The target is the ribosomal protein S18 acetylase RimI-like enzyme from Nocardia.

Target sequence: MASSPEARVLAAAFADDPLMAHIWPRSGRRHRVLADFWETRIEARRRRGIVDISRDGEDVVAVALWEPPNVVAPLVEPVTLLRTLGTAVPRAVRAIRLIDAARPETPHLYLGAVGTLPEYQGRGFATVLIRRRLAEFRTDGFLVSNTAGTVPFYEGLGFRRDGEITIGHGPTVFPMSYRPPTASGAEPDAQ

Starting minibinder sequence: LSSAGKRRENARKARKTAREARAFGKEILARAANDEDSYNDGLTDDQFMASVDEFAEILRKLLF

Backbone model:
Amino acid sequence: MASSPEARVLAAAFADDPLMAHIWPRSGRRHRVLADFWETRIEARRRRGIVDISRDGEDVVAVALWEPPNVVAPLVEPVTLLRTLGTAVPRAVRAIRLIDAARPETPHLYLGAVGTLPEYQGRGFATVLIRRRLAEFRTDGFLVSNTAGTVPFYEGLGFRRDGEITIGHGPTVFPMSYRPPTASGAEPDAQ
Amino acid sequence: LSSAGKRRENARKARKTAREARAFGKEILARAANDEDSYNDGLTDDQFMASVDEFAEILRKLLF
């Protein structure tokens, strides 16, 4: 199956991501399977969720995958996912369980993934996607940053760190929460 | 479909998916013996298959 432009963007953006490298330590294998892996994650959000893109001309250059409040995207194409994981299944299952356990039990907008093509990074393409949905939903948000290096990016968007999660003997990842600005505190039922 | 009909259909899908996952997990193990790119963390075959069963359980929970 040919991968979508969106899957190719995420595969490129996550090519050397520490969590991806924990799941697939050998870069040859990782680089061969990432587009198919991301296609399953994208399709899940096409079915139940949101897939946002940024373009430069006709080219897709950034992608964000969301689950609105009270929406959980399905695990689609399980055989395809198993094929991309191969012997990485135990590492992937552990990561999934740890990250899911960190999600709030209260309703929230979940940013499942965001990535920008390497040559387009630092130019605001992901920022626009994230700010637009935070402004639209005006609700609590949640994400897990896969590196300490990207935590300041999300802090600049209004997220705050909730703590740390160490994935087995692999990377430490950072759950982060967003609360809408209190200036919108004109909720009719609050007072 | 009724709410009960949906639950029965989801249960059948979950059982079918679990059987397929397990069969494919055995195929992964067989191919890994000859694949220099594979990496198994030193797990026994039984330990690997337990993780495949956990994967299938994650799928089941997402259906219900």

All structures and outcomes described here are computed predictions, with no binding measurements behind them.

## Step 1: Glu36

The first swap is glutamate 36 to tryptophan, in the loop between the binder's two helices. In the starting design, the backbone of Glu36 forms a hydrogen bond with the target's Arg26.

The variant ranks far worse, so the starting design remains the parent, the best design so far and the one on which the next swap is made. With Trp36, the binder cannot be placed reliably on the target, which leaves no new contacts to interpret. One possibility is that a bulky aromatic group suits this loop less well than a flexible acid does, given the target arginines nearby.

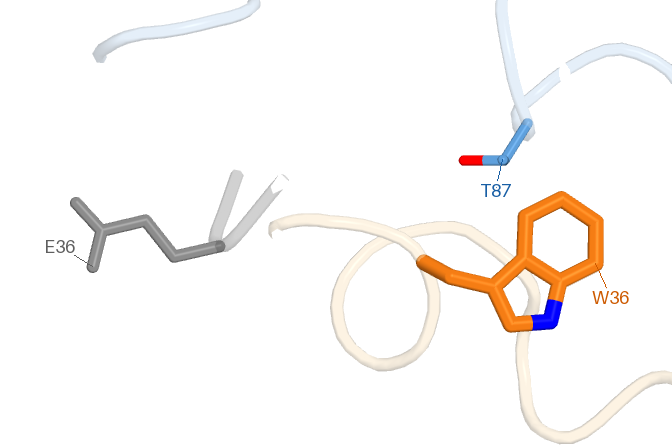
Glutamate 36 to tryptophan near target Thr87, with the variant laid onto the parent's pose; the old side chain is gray, the new one orange and the target blue. Only one of the repeated predictions is pictured each time, with dashes for its possible hydrogen bonds; the description keeps to bonds found in a majority of the models.

## Step 2: Phe24 and Phe48

Two swaps each add a hydroxyl to a ring: phenylalanine 24 to tyrosine in helix 1, and phenylalanine 48 to tyrosine in helix 2. Phe24 rests against target Val79, Leu82 and Arg83, while Phe48 lies on Thr87, Val89 and Pro90.

Predicted binding is reduced, and neither swap is kept. Tyr24 holds on to Leu82 and Arg83 but not Val79. Tyr48 keeps its neighbours and adds a hydrogen bond to the backbone of target Gly86. Burying a hydroxyl costs it its interactions with water, which a new bond may not repay, but either swap could be responsible.

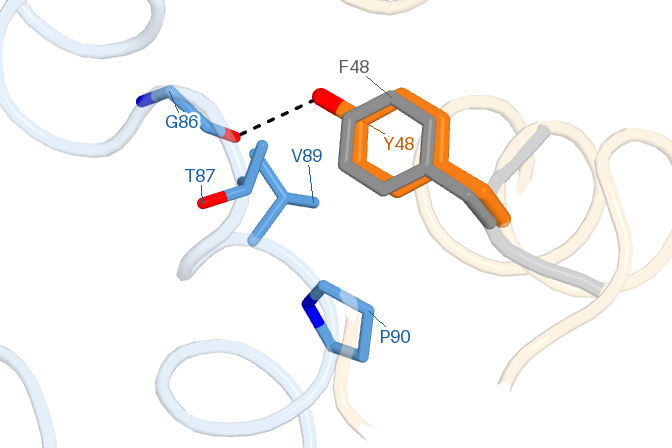
Phenylalanine 48 to tyrosine, with target Gly86, Thr87, Val89 and Pro90.

## Step 3: Leu59

In helix 2, the swap is leucine 59 to tyrosine. The leucine sits against a nonpolar patch formed by target Leu75 and Pro78.

This variant outperforms the parent in silico and takes its place. Tyr59 touches the same residues, and its broad ring may cover them better, since aromatic rings often stack well on proline. Elsewhere, binder Phe24 slips off target Val79, and binder Lys61 no longer lies close to target Arg97. Separating those positive charges may also help.

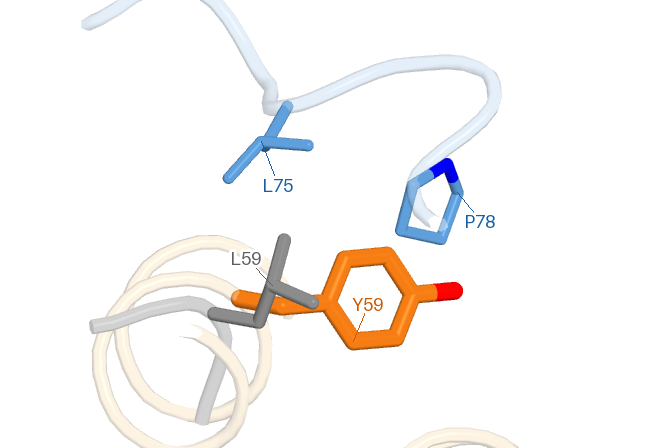
Leucine 59 to tyrosine, beside target Leu75 and Pro78.

## Step 4: Leu63

Near the end of helix 2 comes leucine 63 to asparagine. Leu63 makes no consistent contact with the target.

The modelled interface improves, and Asn63 is carried forward alongside Tyr59. It settles against target Pro74 and Leu75 and forms a hydrogen bond with the Leu75 backbone. Binder Ile58 also comes into contact with target Val93. A likely explanation is that the small amide finds an available backbone partner in this target loop and helps fasten the end of the helix, using a bond that a leucine side chain cannot make.

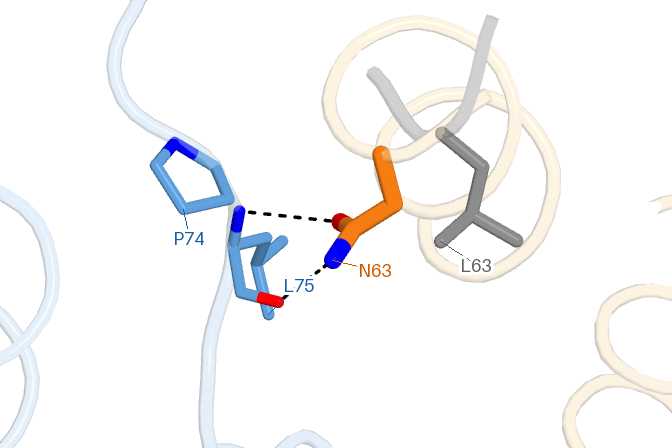
Leucine 63 to asparagine, with target Pro74 and Leu75.

## Step 5: Asp41

Back in the binder's loop, the swap is aspartate 41 to tryptophan. Asp41 lies against target Arg91 and forms a salt bridge with it.

The variant scores below the parent, and Asp41 stays. Trp41 finds no lasting partner on the target. Nearby, binder Tyr39 loses both its packing against Arg91 and its backbone hydrogen bond to target Thr87. The charge pair probably helps hold this stretch of loop in place, a job the neutral indole does not take over.

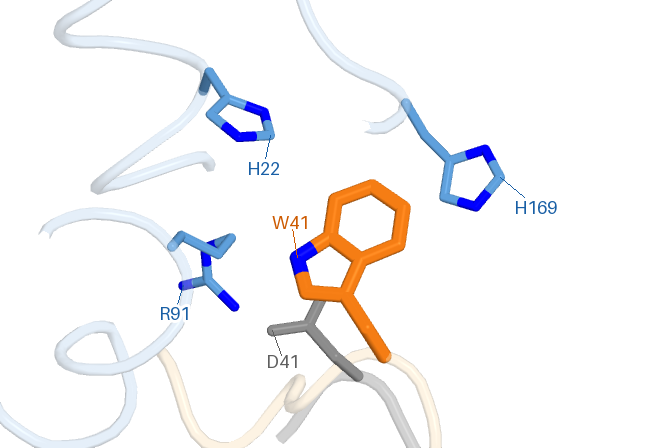
Aspartate 41 to tryptophan, with target His22, Arg91 and His169.

## Step 6: Ala21 and Phe24

Helix 1 takes two swaps about a turn apart, alanine 21 to leucine and phenylalanine 24 to valine. Ala21 only grazes target Leu82. Phe24 meets Leu82 and Arg83 and, in this comparison, Val79, a contact that comes and goes.

Predicted binding is improved, and both swaps enter the parent. Leu21 reaches target Pro78, Val79 and Leu82, while Val24 retains Leu82 and Arg83. Other binder residues gain contacts too: Glu27 forms a salt bridge with Arg83, Ile28 meets Leu82, and Phe55 meets Leu85. Shifting bulk from position 24 to 21 may seat the helix more snugly, though the contribution of each swap cannot be separated.

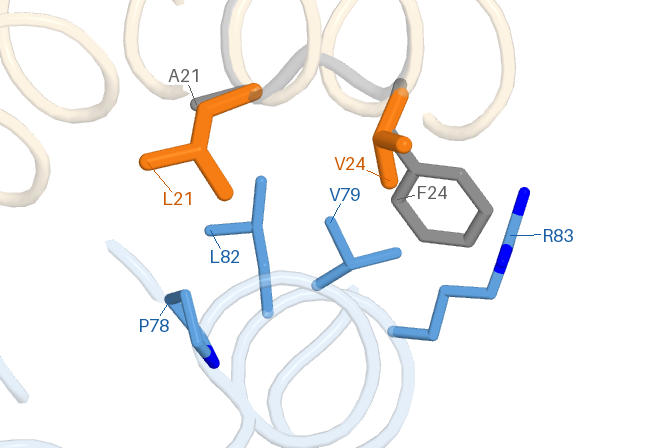
Alanine 21 to leucine and phenylalanine 24 to valine, facing target Pro78, Val79, Leu82 and Arg83.

## Step 7: Phe48

The single swap here is phenylalanine 48 to histidine. In the parent, this helix 2 ring covers target Thr87, Val89 and Pro90.

The two designs rank about level, and the parent is retained. His48 touches Thr87 and Pro90, while binder Phe55 picks up Val89. In the binder's loop, Asp37 trades its salt bridge with target Arg32 for a backbone hydrogen bond to Arg26, and Tyr39 loses its backbone bonds to Thr87 and Arg91. A smaller, more polar ring seems tolerable, perhaps because it is still flat and Phe55 makes up some of the packing.

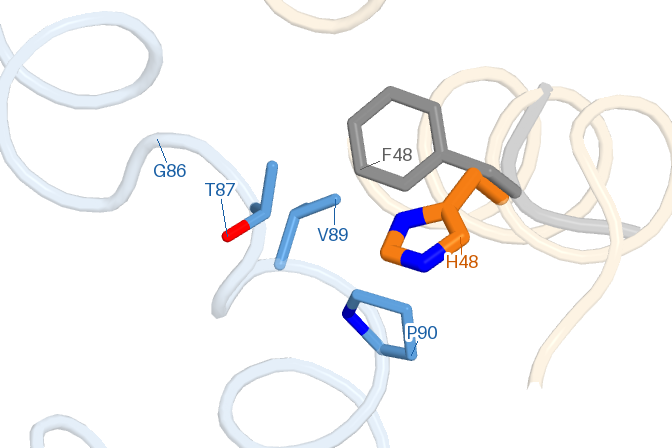
Phenylalanine 48 to histidine, among target Gly86, Thr87, Val89 and Pro90.

## Step 8: Tyr39 and Leu62

This step pairs tyrosine 39 to glutamate in the loop with leucine 62 to tryptophan in helix 2. Tyr39 leans on target Pro25 and Arg91, and its backbone bonds to Thr87 and Arg91. Leu62 touches target Pro74 and makes a backbone hydrogen bond to Arg48.

The pair underperforms in silico and is dropped, despite many new contacts. Glu39 forms salt bridges with target Arg26 and Arg91, and Trp62 lodges among target Phe37, Arg41, Leu81, Leu85, Ala92 and Ile96. However, binder Asn63 loses its packing on Pro74, Phe55 leaves Leu75, and Asp37 loses its salt bridge to Arg32. Making room for the indole may disturb contacts worth more than those it adds, although the glutamate could also contribute.

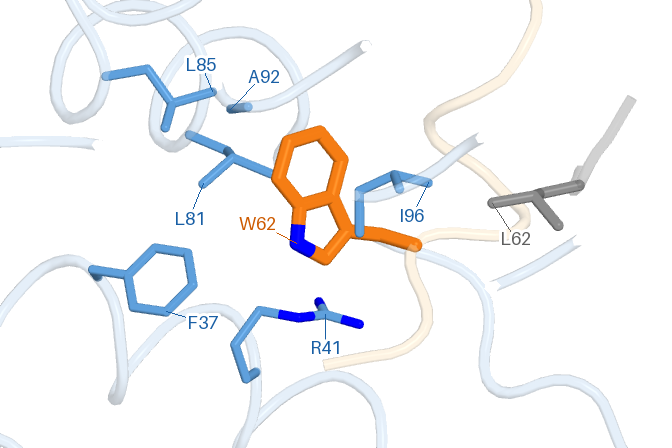
Leucine 62 to tryptophan, with the parent laid onto the new pose, amid target Phe37, Arg41, Leu81, Leu85, Ala92 and Ile96.

## Step 9: Leu21 and Ile28

Both swaps keep helix 1 hydrophobic: leucine 21 to isoleucine and isoleucine 28 to methionine. Leu21 spans target Pro78, Val79 and Leu82, and Ile28 lies over Leu82, Gly86 and Thr87.

The modelled interface deteriorates, so the parent stands. Ile21 reaches only Leu82, and Met28 keeps Leu82 and Gly86 but gives up Thr87. Shape appears to matter as well as hydrophobicity: isoleucine branches closer to the backbone than leucine and may not fill the same space. Since both positions lose packing, neither can be singled out.

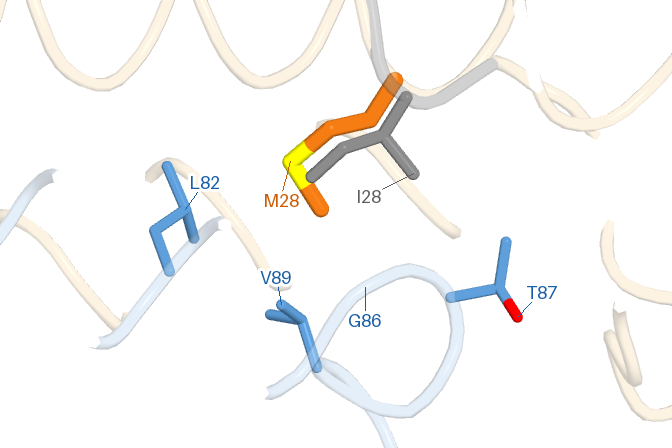
Isoleucine 28 to methionine, with target Leu82, Gly86, Thr87 and Val89.

## Step 10: Tyr39

Next is tyrosine 39 to glutamine. The ring of this loop residue contacts target Pro25 and Arg91, with backbone hydrogen bonds to Thr87 and Arg91.

Predicted binding is essentially unchanged, and the swap is not adopted. Gln39 keeps only the backbone bond to Thr87, and binder Asp37 loses its salt bridge with target Arg32. That these contacts can go at so little cost suggests that neither the ring nor that salt bridge is essential.

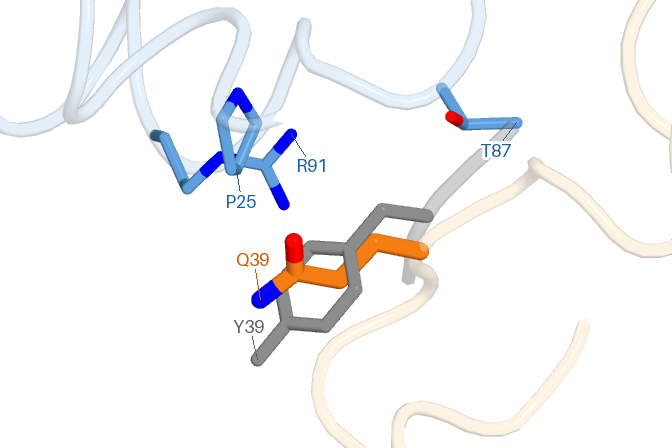
Tyrosine 39 to glutamine, near target Pro25, Thr87 and Arg91.

## Step 11: Leu21 and Phe48

Each helix takes one swap, leucine 21 to arginine and phenylalanine 48 to tyrosine. Leu21 fits against target Pro78, Val79 and Leu82, and Phe48 against Thr87, Val89 and Pro90.

The variant scores far below the parent and is discarded. Arg21 touches only Leu82, while Tyr48 keeps its packing and again bonds to the backbone of target Gly86. The whole binder shifts: its Ile28 leaves Leu82 and its Phe55 leaves Leu75 and Pro78, although Val24 and Ile58 gain contacts. A charged group on a nonpolar patch is a plausible cause. Yet Tyr48 also appears in the lower-ranked pair of step 2, so it may share responsibility.

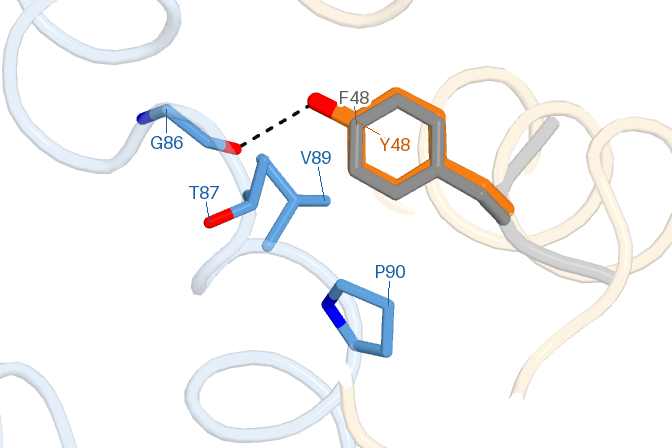
Phenylalanine 48 to tyrosine in this variant, beside target Gly86, Thr87, Val89 and Pro90.

## Step 12: Phe48 and Tyr59

The swaps are phenylalanine 48 to serine and tyrosine 59 to lysine, toward opposite ends of helix 2. Phe48 contacts target Thr87, Val89 and Pro90, and Tyr59 covers Leu75 and Pro78.

Predicted binding is sharply reduced, and the parent keeps both rings. No dependable arrangement of the complex emerges, so the new side chains cannot be assigned contacts. Serine is small and polar and lysine is charged, so together they probably strip the helix of nonpolar support at both ends. How much each swap costs is unknown.

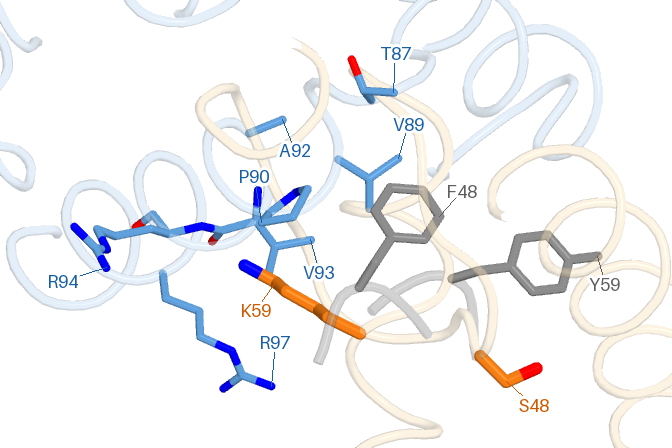
Phenylalanine 48 to serine and tyrosine 59 to lysine, laid onto the parent's pose, with target residues including Thr87, Val89, Pro90, Val93 and Arg97.

## Step 13: Ile58

Isoleucine 58 to threonine puts a smaller, more polar branched residue into helix 2. Ile58 rests on target Val93.

The variant performs about as well as the parent in silico, and Ile58 remains. Thr58 merely brushes target Leu75. Binder Phe55 loses its contact with Leu85, and Leu62 its backbone bond to Arg48. The packing at position 58 therefore seems to contribute little.

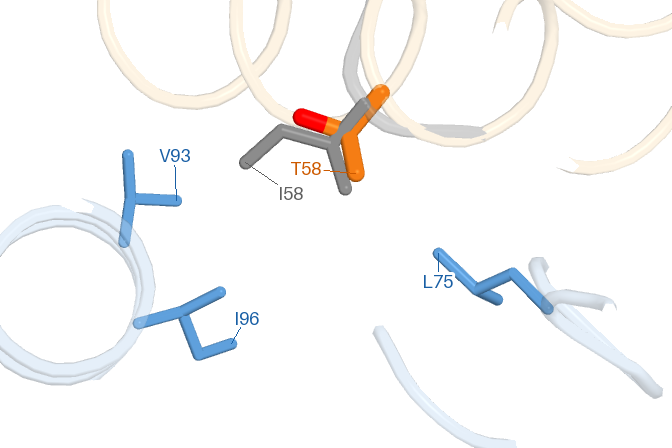
Isoleucine 58 to threonine, with target Leu75, Val93 and Ile96.

## Step 14: Ile28 and Asn63

Isoleucine 28 to threonine in helix 1 accompanies asparagine 63 to tryptophan in helix 2. Ile28 touches target Leu82, Gly86 and Thr87. Asn63 sits against Pro74 and Leu75 and bonds to the Leu75 backbone.

This combination ranks worse and is not carried forward. Thr28 no longer reaches Leu82, Trp63 leaves Pro74 and Leu75 for target Arg47, and binder Leu62 loses its backbone bond to Arg48. Removing the amide plausibly undoes the gain of step 4, though thinner packing at position 28 may matter too.

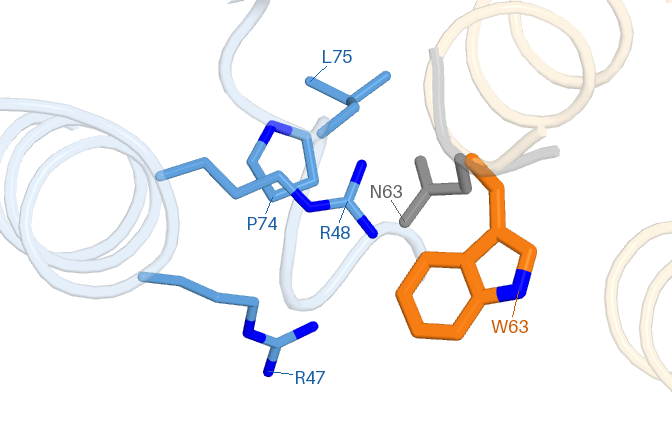
Asparagine 63 to tryptophan, with target Arg47, Arg48, Pro74 and Leu75.

## Step 15: Glu54

Glutamate 54 to aspartate shortens an acidic side chain in helix 2 by one carbon. Glu54 touches target Val93 and forms a salt bridge with Arg97.

The ranking hardly moves, and the parent keeps Glu54. Asp54 preserves the salt bridge and lies against Arg97 in place of Val93. The long, flexible arginine can probably meet an acid of either length.

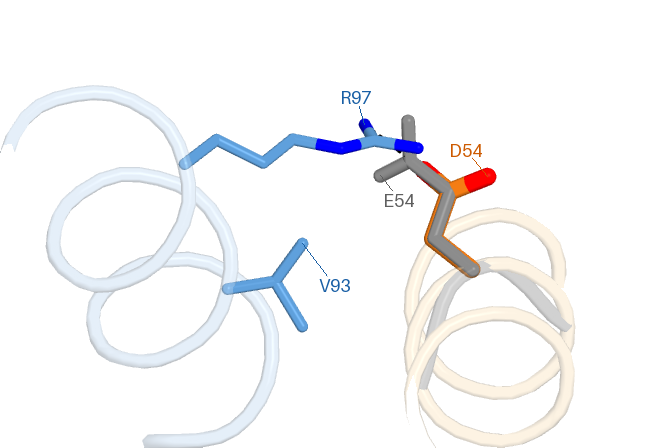
Glutamate 54 to aspartate, beside target Val93 and Arg97.

## What the predictions favor

The best design overall is the parent from step 6, which ranks far better than the start. It carries alanine 21 to leucine, phenylalanine 24 to valine, leucine 59 to tyrosine and leucine 63 to asparagine.

Its sequence: LSSAGKRRENARKARKTARELRAVGKEILARAANDEDSYNDGLTDDQFMASVDEFAEIYRKLNF

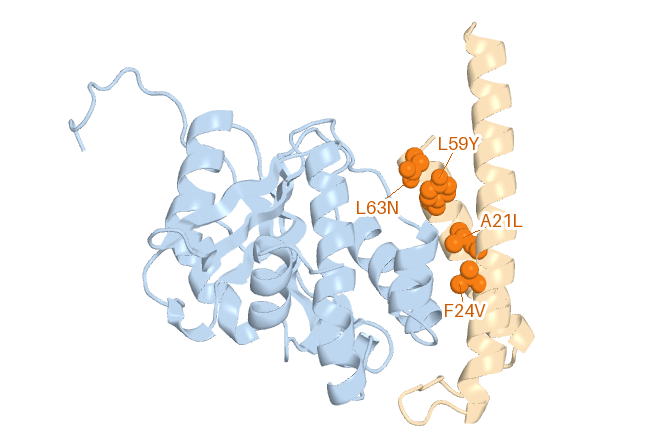
The whole final complex, with the target pale blue, the binder pale orange and the side chains that differ from the start as orange spheres.

The predictions favor a binder that lays well-fitted nonpolar side chains along the target's surface from Pro74 to Val93. On helix 1, that means leucine at 21 paired with the compact valine at 24, with Ile28 beside them. On helix 2, it means rings: phenylalanine or histidine at 48 over target Pro90, and tyrosine at 59 over Leu75 and Pro78. Phe55 makes broad contact between them, though no swap tests it. At 63, the preference is for a small amide that can bond to the backbone of target Leu75.

Around this core, the models pair binder acids with target arginines: Asp41 with Arg91, Glu27 with Arg83, Asp37 with Arg26 and Arg32, and either acid at 54 with Arg97. They also favor keeping Glu36, whereas positions 39 and 58 tolerate glutamine and threonine, respectively.

The predictions argue against tryptophan at loop positions 36 and 41, and against giving up the rings at 48 and 59 together. Arginine or isoleucine at 21, tyrosine at 24 or 48, methionine or threonine at 28, glutamate at 39 and tryptophan at 62 or 63 also call for caution, though each is seen only in a paired swap. Extra contacts do not by themselves improve predicted binding to this target, especially when existing packing is lost to make them.